# Editing a minibinder against a bacterial DUF1491 family protein

The target is a bacterial DUF1491 family protein: MSDRLPVHIQIDAVLKKCTESGVFFYVPQRGDPHTGTILLKVSDTKGQCKLLSQMRDMDDNLTWFNVLGADIVADADADSYITQSKNIDPDQWIIEIEDASLQNPFDLG

The starting minibinder is: NPPPIYKRYEFEGRIYSLKFVQEGDEYYADVQDAEDILREGKTFRLDKAPEDVTDEDIEDLIREFNQ

Modelled complex:
Amino acid sequence: MSDRLPVHIQIDAVLKKCTESGVFFYVPQRGDPHTGTILLKVSDTKGQCKLLSQMRDMDDNLTWFNVLGADIVADADADSYITQSKNIDPDQWIIEIEDASLQNPFDLG
Amino acid sequence: NPPPIYKRYEFEGRIYSLKFVQEGDEYYADVQDAEDILREGKTFRLDKAPEDVTDEDIEDLIREFNQ
Repeated sequence: MSDRLPVHIQIDAVLKKCTESGVFFYVPQRGDPHTGTILLKVSDTKGQCKLLSQMRDMDDNLTWFNVLGADIVADADADSYITQSKNIDPDQWIIEIEDASLQNPFDLG
Repeated sequence: NPPPIYKRYEFEGRIYSLKFVQEGDEYYADVQDAEDILREGKTFRLDKAPEDVTDEDIEDLIREFNQ
């Protein structure tokens, strides 16, 4: 019996907290509700962002990785990557969030 | 093309996420239910540039989205 939470429940919980806090989000792509991975853009609204992917490590823990190899990237580079990802993996969730401090709402510590 | 314009909008007690896009001479609005991430969004053609969209235009888009 699987102990994994369906990913849509994690996403819904986090985005409801964003809504309650007045934090804007947009969902360019809704992925597989049970097993989809998450591609997350966190924009500072000033042309820079983090572009992060959530994947399971070999201990089955969810871990966040910098997709373009750098902690901070230009919005244009992140947007280009997102456009390509939509063409490749329809099961992936793509989520965009605006946060001036560039915090990942899925990984607040 | 100019960058998209994003807007959070509360209408009749519910939160929506909107994205306004210009592609060449054509304009579009994407509407999403921010309170139900499993609900599919909808794309509408606009008759005006994103910077000219009013609150009434947004509310009309949301009403059509909910039909």

Every structure and binding effect described here is predicted by computation, not measured in a laboratory.

## 1. Positions 6 and 39

Problem: How does a binder with arginine in place of Tyr6 and alanine in place of Arg39 compare with the starting design?

Solution: It is predicted to bind about as well, so the start remains the incumbent. On the binder's first strand, Tyr6 rests against target Phe24 and Tyr26 and hydrogen-bonds to Glu96. Arginine keeps Phe24, loses Tyr26 and forms salt bridges with target Glu96 and Glu98, but sits near the target's positive Lys41. These effects may cancel. In a binder loop, Ala39 makes a backbone hydrogen bond to target Arg30.

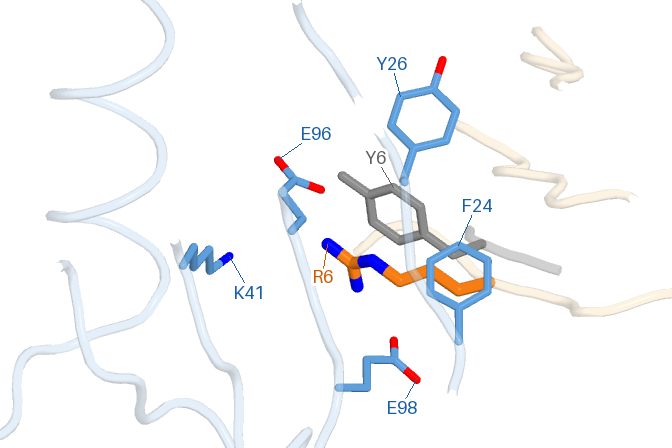
Arginine (orange) in place of binder Tyr6 (gray), with target Phe24, Tyr26, Lys41, Glu96 and Glu98 in blue. Throughout, dashed lines are the polar contacts of just the one model drawn; a bond that most other predictions lack is treated as absent in the text.

## 2. Positions 15 and 38

Problem: Say the binder gets valine in place of Ile15 and phenylalanine in place of Leu38. Gain, loss, or no real change?

Solution: A predicted gain, and both edits carry forward. On the second strand, valine touches target Thr19 as isoleucine did. In the loop, phenylalanine inherits leucine's contacts with target His8 and Trp93, and its flat ring may suit those aromatic neighbours better. Binder Arg8 also reaches target Gly22, binder Ile37 meets target Phe25, and binder Ala34 adds a backbone hydrogen bond to target Thr19. Neither edit can claim the credit alone.

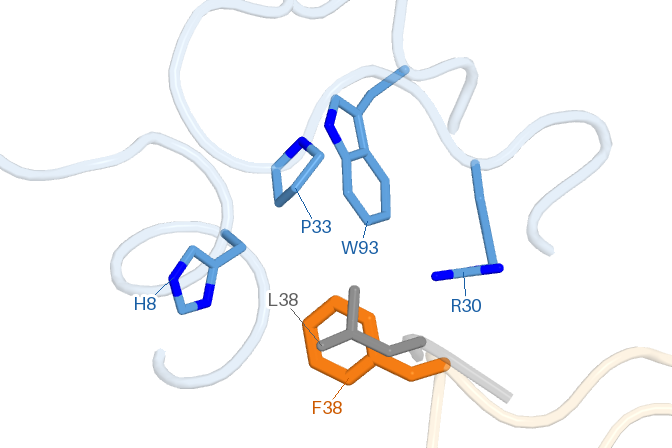
Phenylalanine in place of binder Leu38, with target His8, Arg30, Pro33 and Trp93.

## 3. Positions 35 and 44

Problem: Do asparagine in place of binder Glu35 and valine in place of Phe44 favour binding or disfavour it?

Solution: They strongly favour it in the prediction, making this candidate the incumbent. Loop position 35 only grazes target Thr19 before and after, and position 44, on the fourth strand, has no lasting target contact. Elsewhere, binder Phe38 picks up target Asp12 while binder Ile37 leaves target Trp93. These small shifts do not explain so large an improvement.

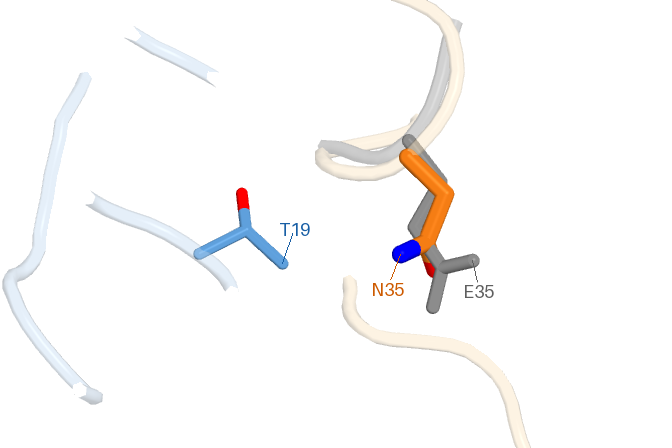
Asparagine in place of binder Glu35, with target Thr19.

## 4. Positions 6 and 18

Problem: What is the verdict on valine in place of binder Tyr6 and tyrosine in place of Leu18: tighter, looser, or the same?

Solution: Much looser, as modelled, so the incumbent stays. The candidate cannot be placed reliably on the target. Valine lacks the ring that lay against target Phe24 and Tyr26 and the hydroxyl for bonding to Glu96. Binder Leu18 hardly meets the target, though a bulkier residue there could disturb the second strand.

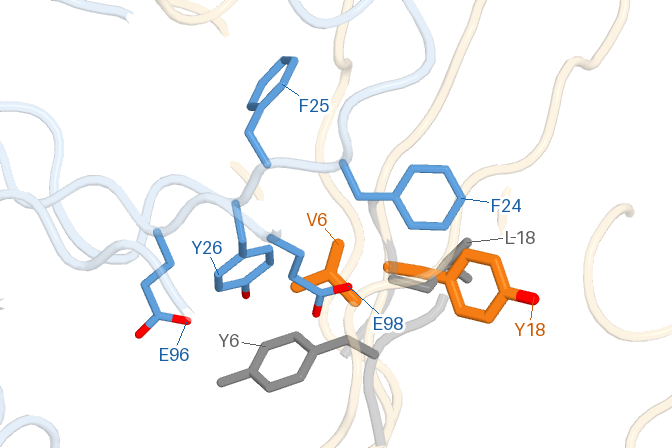
Valine in place of binder Tyr6 and tyrosine in place of Leu18, with target Phe24, Tyr26 and Glu96.

## 5. Positions 8 and 38

Problem: How does a candidate with tyrosine in place of Arg8 and lysine in place of Phe38 compare with the incumbent?

Solution: It is predicted to bind far more weakly and is dropped. The incumbent's Arg8, on the first strand, hydrogen-bonds to the backbone of target Thr19 and lies against Gly22 and Phe24. Its Phe38 covers target His8, Asp12 and Trp93. No dependable complex emerges, so disruption at either site is only an inference.

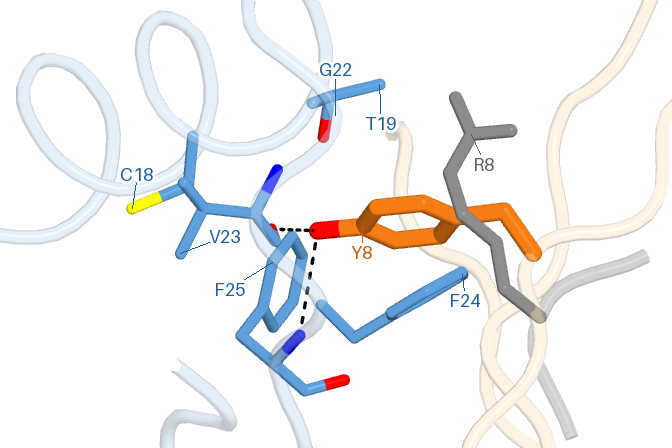
Tyrosine in place of binder Arg8, with target Thr19, Gly22 and Phe24.

## 6. Positions 8 and 38

Problem: Suppose the binder has phenylalanine in place of Arg8 and asparagine in place of Phe38. Gain, loss, or little change?

Solution: A large computed loss, and neither edit is kept. The bound arrangement is uncertain, but chemistry suggests possible costs. Phenylalanine's side chain cannot donate arginine's hydrogen bond to target Thr19, and small, polar asparagine offers much less surface to target His8 and Trp93.

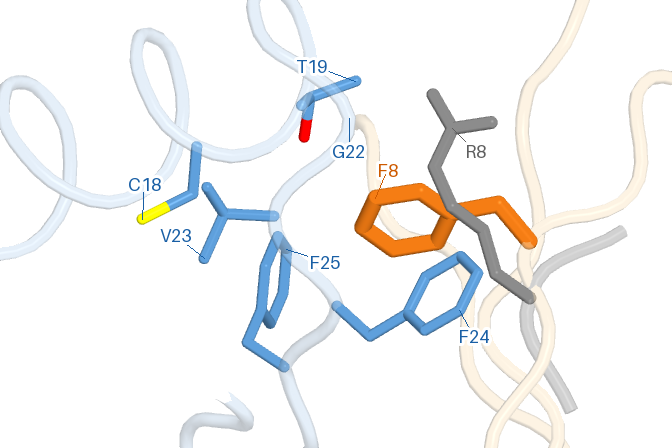
Phenylalanine in place of binder Arg8, with target Thr19, Gly22 and Phe24.

## 7. Positions 7 and 8

Problem: Is binding favoured or disfavoured by arginine in place of binder Lys7 and alanine in place of Arg8?

Solution: Heavily disfavoured, the prediction says, and the incumbent holds. There is no trustworthy complex to inspect. Binder Lys7 only brushes target Phe24, and adjacent side chains on a strand point in opposite directions. An arginine at position 7 therefore probably cannot take over Arg8's contacts with target Thr19 and Gly22.

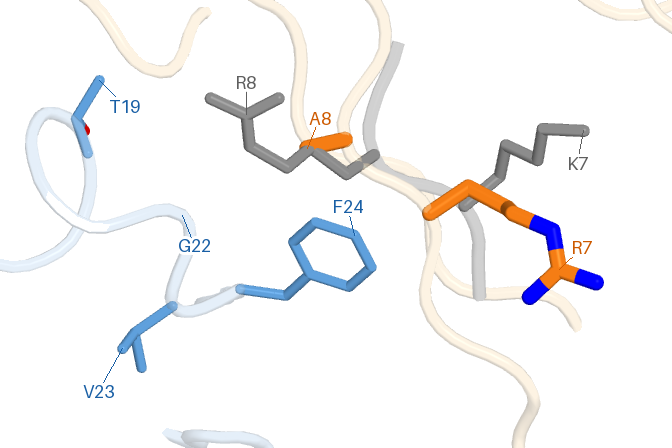
Alanine in place of binder Arg8 and arginine in place of Lys7, with target Thr19, Gly22 and Phe24.

## 8. Positions 8 and 19

Problem: With valine in place of binder Arg8 and arginine in place of Lys19, is binding tighter, looser, or the same?

Solution: Far looser by computation, so both edits are discarded. Valine touches target Phe24 and Phe25 but gives up Gly22 and the hydrogen bond to Thr19. On the second strand, arginine keeps lysine's contact with target Tyr26 and adds a salt bridge to Glu96. However, binder Asp30 and Ala34 lose their hydrogen bonds to target Tyr26 and Thr19, respectively. The new charge pair apparently cannot make up for those losses.

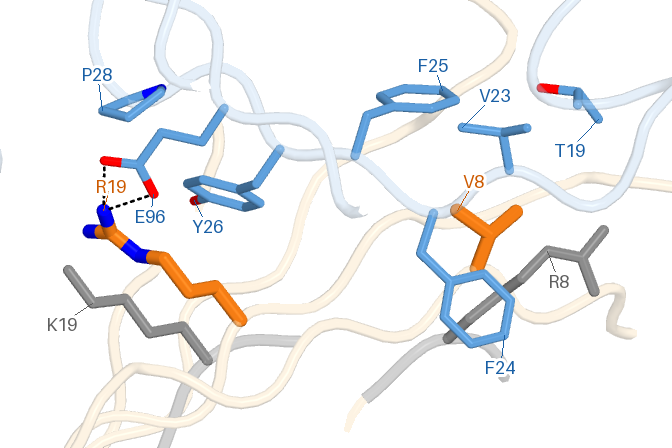
Valine in place of binder Arg8 and arginine in place of Lys19, with target Thr19, Phe24, Phe25, Tyr26 and Glu96.

## 9. Positions 6 and 38

Problem: How does the binder fare with glutamate in place of Tyr6 and histidine in place of Phe38?

Solution: It is expected to bind much more weakly than the incumbent, which stays. Glutamate retains target Phe24 but loses Tyr26 and brings negative charge close to Glu96 and Glu98, a likely source of repulsion. Histidine keeps target His8 and Asp12, even hydrogen-bonding to the latter, but loses Trp93. Binder Ile37 also leaves target Ile11. A new salt bridge from binder Lys19 to target Glu96 does not rescue the candidate.

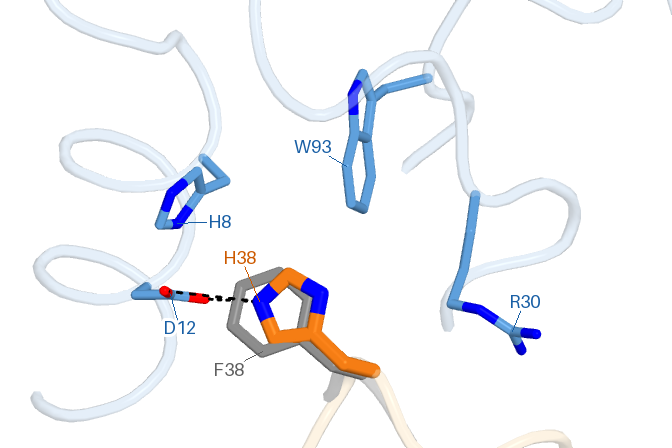
Histidine in place of binder Phe38, with target His8, Asp12, Arg30 and Trp93.

## 10. Positions 6 and 8

Problem: Say the binder carries tryptophan in place of Tyr6 and asparagine in place of Arg8. Gain, loss, or neither?

Solution: A steep predicted loss, leaving the incumbent unchanged. The candidate finds no convincing position on the target. Tryptophan is aromatic, but may not fit tyrosine's spot by target Phe24, Tyr26 and Glu96. Asparagine can donate hydrogen bonds, but may be too short to reach target Thr19.

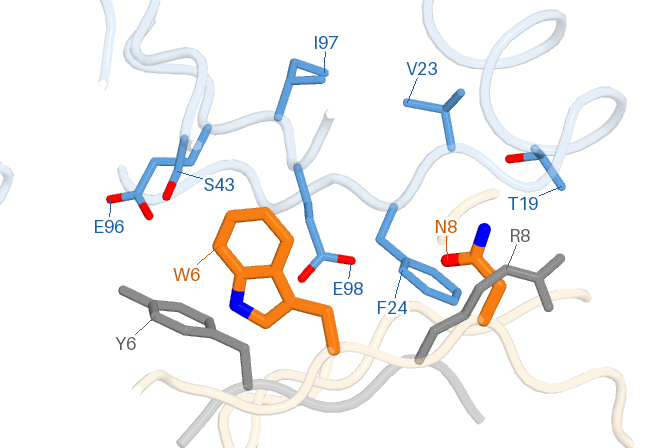
Tryptophan in place of binder Tyr6 and asparagine in place of Arg8, with target Thr19, Phe24, Glu96 and Glu98.

## 11. Positions 32 and 35

Problem: Do asparagine in place of binder Gln32 and arginine in place of Asn35 help binding or hinder it?

Solution: They greatly hinder modelled binding and are set aside. On the third strand, Gln32 lies against target Tyr26 and Val27 and hydrogen-bonds to the Val27 backbone. Asparagine carries the same amide on a chain one carbon shorter, so it may not reach. Arginine adds bulk and charge near target Thr19. Without a reliable complex, either edit could be responsible.

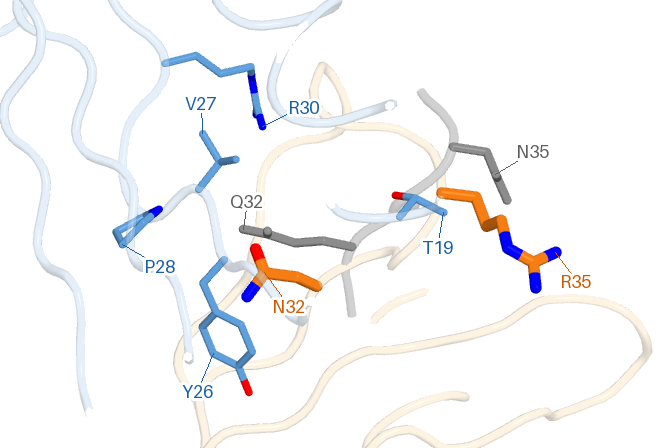
Asparagine in place of binder Gln32 and arginine in place of Asn35, with target Thr19, Tyr26 and Val27.

## 12. Positions 32 and 34

Problem: What is the verdict on alanine in place of binder Gln32 and lysine in place of Ala34: tighter, looser, or unchanged?

Solution: Predicted binding is much looser, and the incumbent stands. Alanine has no amide to offer the backbone of target Val27. In the binder's loop, Ala34 sits against target Phe25 and makes a backbone hydrogen bond to Thr19, a close approach that lysine could crowd. Both explanations are tentative, since the new complex is poorly defined.

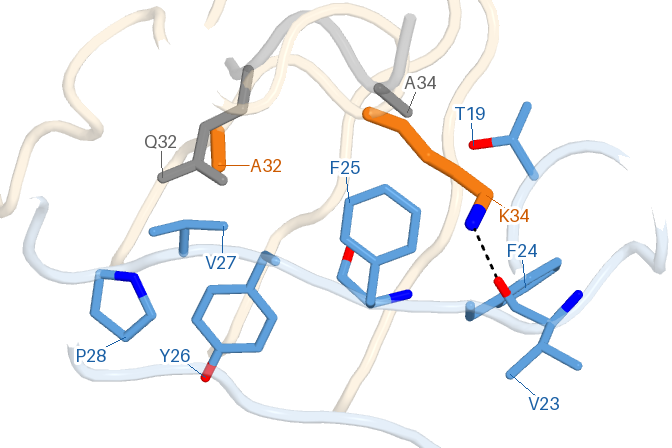
Lysine in place of binder Ala34 and alanine in place of Gln32, with target Thr19, Phe25, Tyr26 and Val27.

## 13. Positions 9 and 21

Problem: How does a binder with histidine in place of Tyr9 and glutamate in place of Val21 compare with the incumbent?

Solution: It is predicted to bind more tightly and becomes the incumbent. These positions, on the first and second strands, make no persistent target contact before or after. The contacts leave this gain unexplained, although an indirect effect through the binder's own sheet is possible.

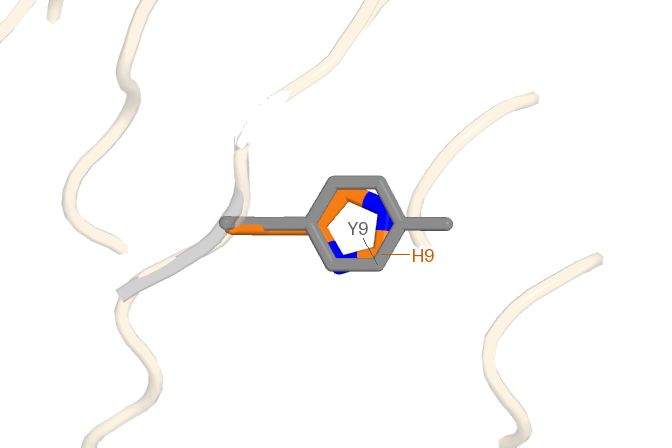
Histidine in place of binder Tyr9, with no target residue near enough to show.

## 14. Positions 32 and 38

Problem: Suppose the binder takes glutamate in place of Gln32 and leucine in place of Phe38. Gain, loss, or no real change?

Solution: A large modelled loss, so neither edit survives. No credible bound structure results. Glutamate matches glutamine's length, but its charged tip cannot donate a hydrogen bond to the backbone of target Val27. Leucine did contact target His8 and Trp93 in the starting design, which casts more suspicion on glutamate without isolating it.

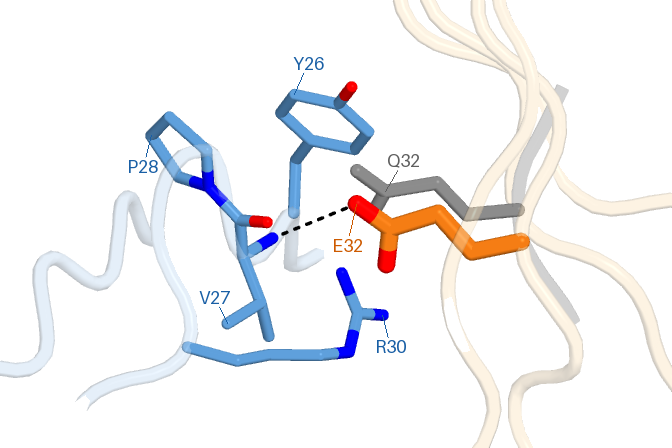
Glutamate in place of binder Gln32, with target Tyr26, Val27, Pro28 and Arg30.

## 15. Positions 17 and 41

Problem: Do aspartate in place of binder Ser17 and isoleucine in place of Gly41 favour binding or disfavour it?

Solution: They are computed to disfavour it sharply, and the incumbent remains. On the second strand, Ser17 tucks against target Phe24 and hydrogen-bonds to the Phe25 backbone, where a negative charge may fit poorly. Binder Gly41 scarcely meets target Arg30, but branched isoleucine could strain its loop. The candidate's placement is too uncertain to check either idea.

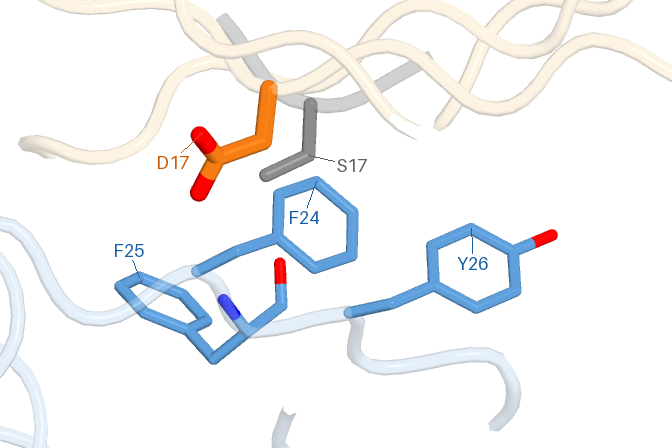
Aspartate in place of binder Ser17, with target Phe24, Phe25 and Tyr26.

## 16. Positions 8 and 38

Problem: Given alanine in place of binder Arg8 and asparagine in place of Phe38, is binding tighter, looser, or the same?

Solution: Far looser in the prediction, so the candidate is dropped. Alanine still touches target Phe24 but loses Gly22 and the hydrogen bond to Thr19. Asparagine merely skims target His8, Asp12 and Arg30, and misses Trp93. Binder Arg39 also loses its backbone hydrogen bond to target Arg30. Shorter side chains seem to leave both patches poorly covered.

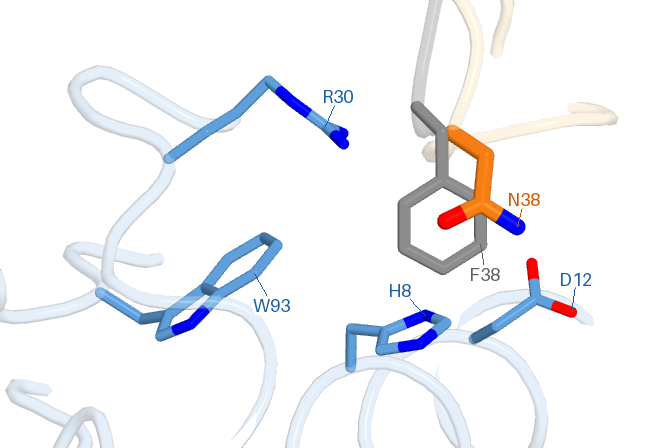
Asparagine in place of binder Phe38, with target His8, Asp12, Arg30 and Trp93.

## 17. Positions 32 and 39

Problem: How does a candidate with aspartate in place of Gln32 and lysine in place of Arg39 compare with the incumbent?

Solution: Its expected binding is much weaker, and the incumbent is retained. The new contacts cannot be read with confidence. Binder Arg39 meets target Arg30 through a backbone hydrogen bond, which lysine could in principle preserve. Aspartate is the likelier cause, lacking both glutamine's reach and its hydrogen-bond donor for target Val27.

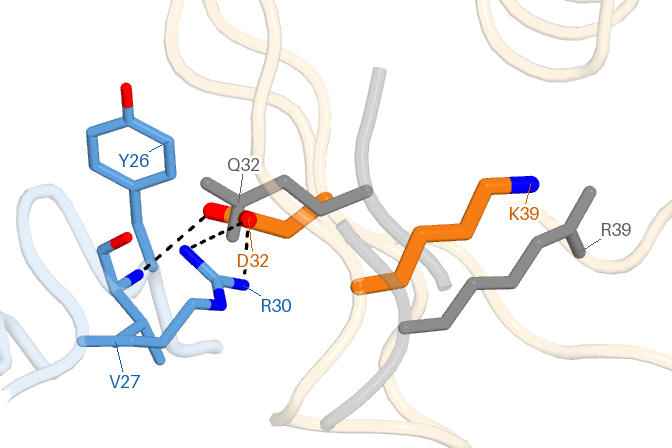
Aspartate in place of binder Gln32 and lysine in place of Arg39, with target Tyr26, Val27 and Arg30.

## What this target wants

The best design overall is candidate 13: NPPPIYKRHEFEGRVYSLKFEQEGDEYYADVQDANDIFREGKTVRLDKAPEDVTDEDIEDLIREFNQ

It carries the edits of candidates 2, 3 and 13, giving His9, Val15, Glu21, Asn35, Phe38 and Val44. It is predicted to bind far better than the start, with a confidently modelled interface.

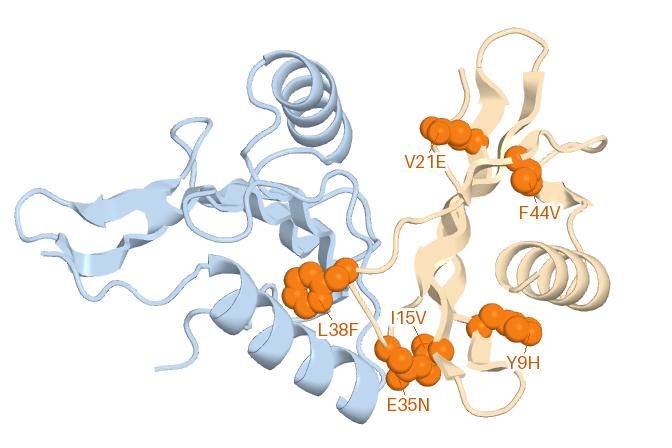
The final complex, with the target pale blue, the binder pale orange and side chains that differ from the start as orange spheres.

The predictions favour a binder whose strands cover the target loop from Gly22 to Val27, combining close packing with hydrogen bonds. Binder Tyr6 offers a ring to target Phe24 and Tyr26 and a hydroxyl to Glu96, although a candidate with arginine there fares about equally. The binder's long Arg8, small Ser17 and neutral Gln32 bond to the target backbone at Thr19, Phe25 and Val27, respectively. Binder Val15 meets target Thr19, while binder Lys19 and Asp30 engage target Tyr26.

In the binder's loop, the predictions favour nonpolar side chains: small Ala34 against target Phe25, Ile37 against the target helix at Ile11, Asp12 and Leu15, and aromatic Phe38 against target His8, Asp12 and Trp93. Positions with little or no target contact can also improve predicted binding.

Because the edits come in pairs, lessons about single positions remain inferences. With that caution, the predictions argue against acidic residues at binder positions 6, 17 and 32, a bulky residue at 34, polar replacements for Phe38, and giving up the reach and hydrogen bonding of Arg8 or Gln32.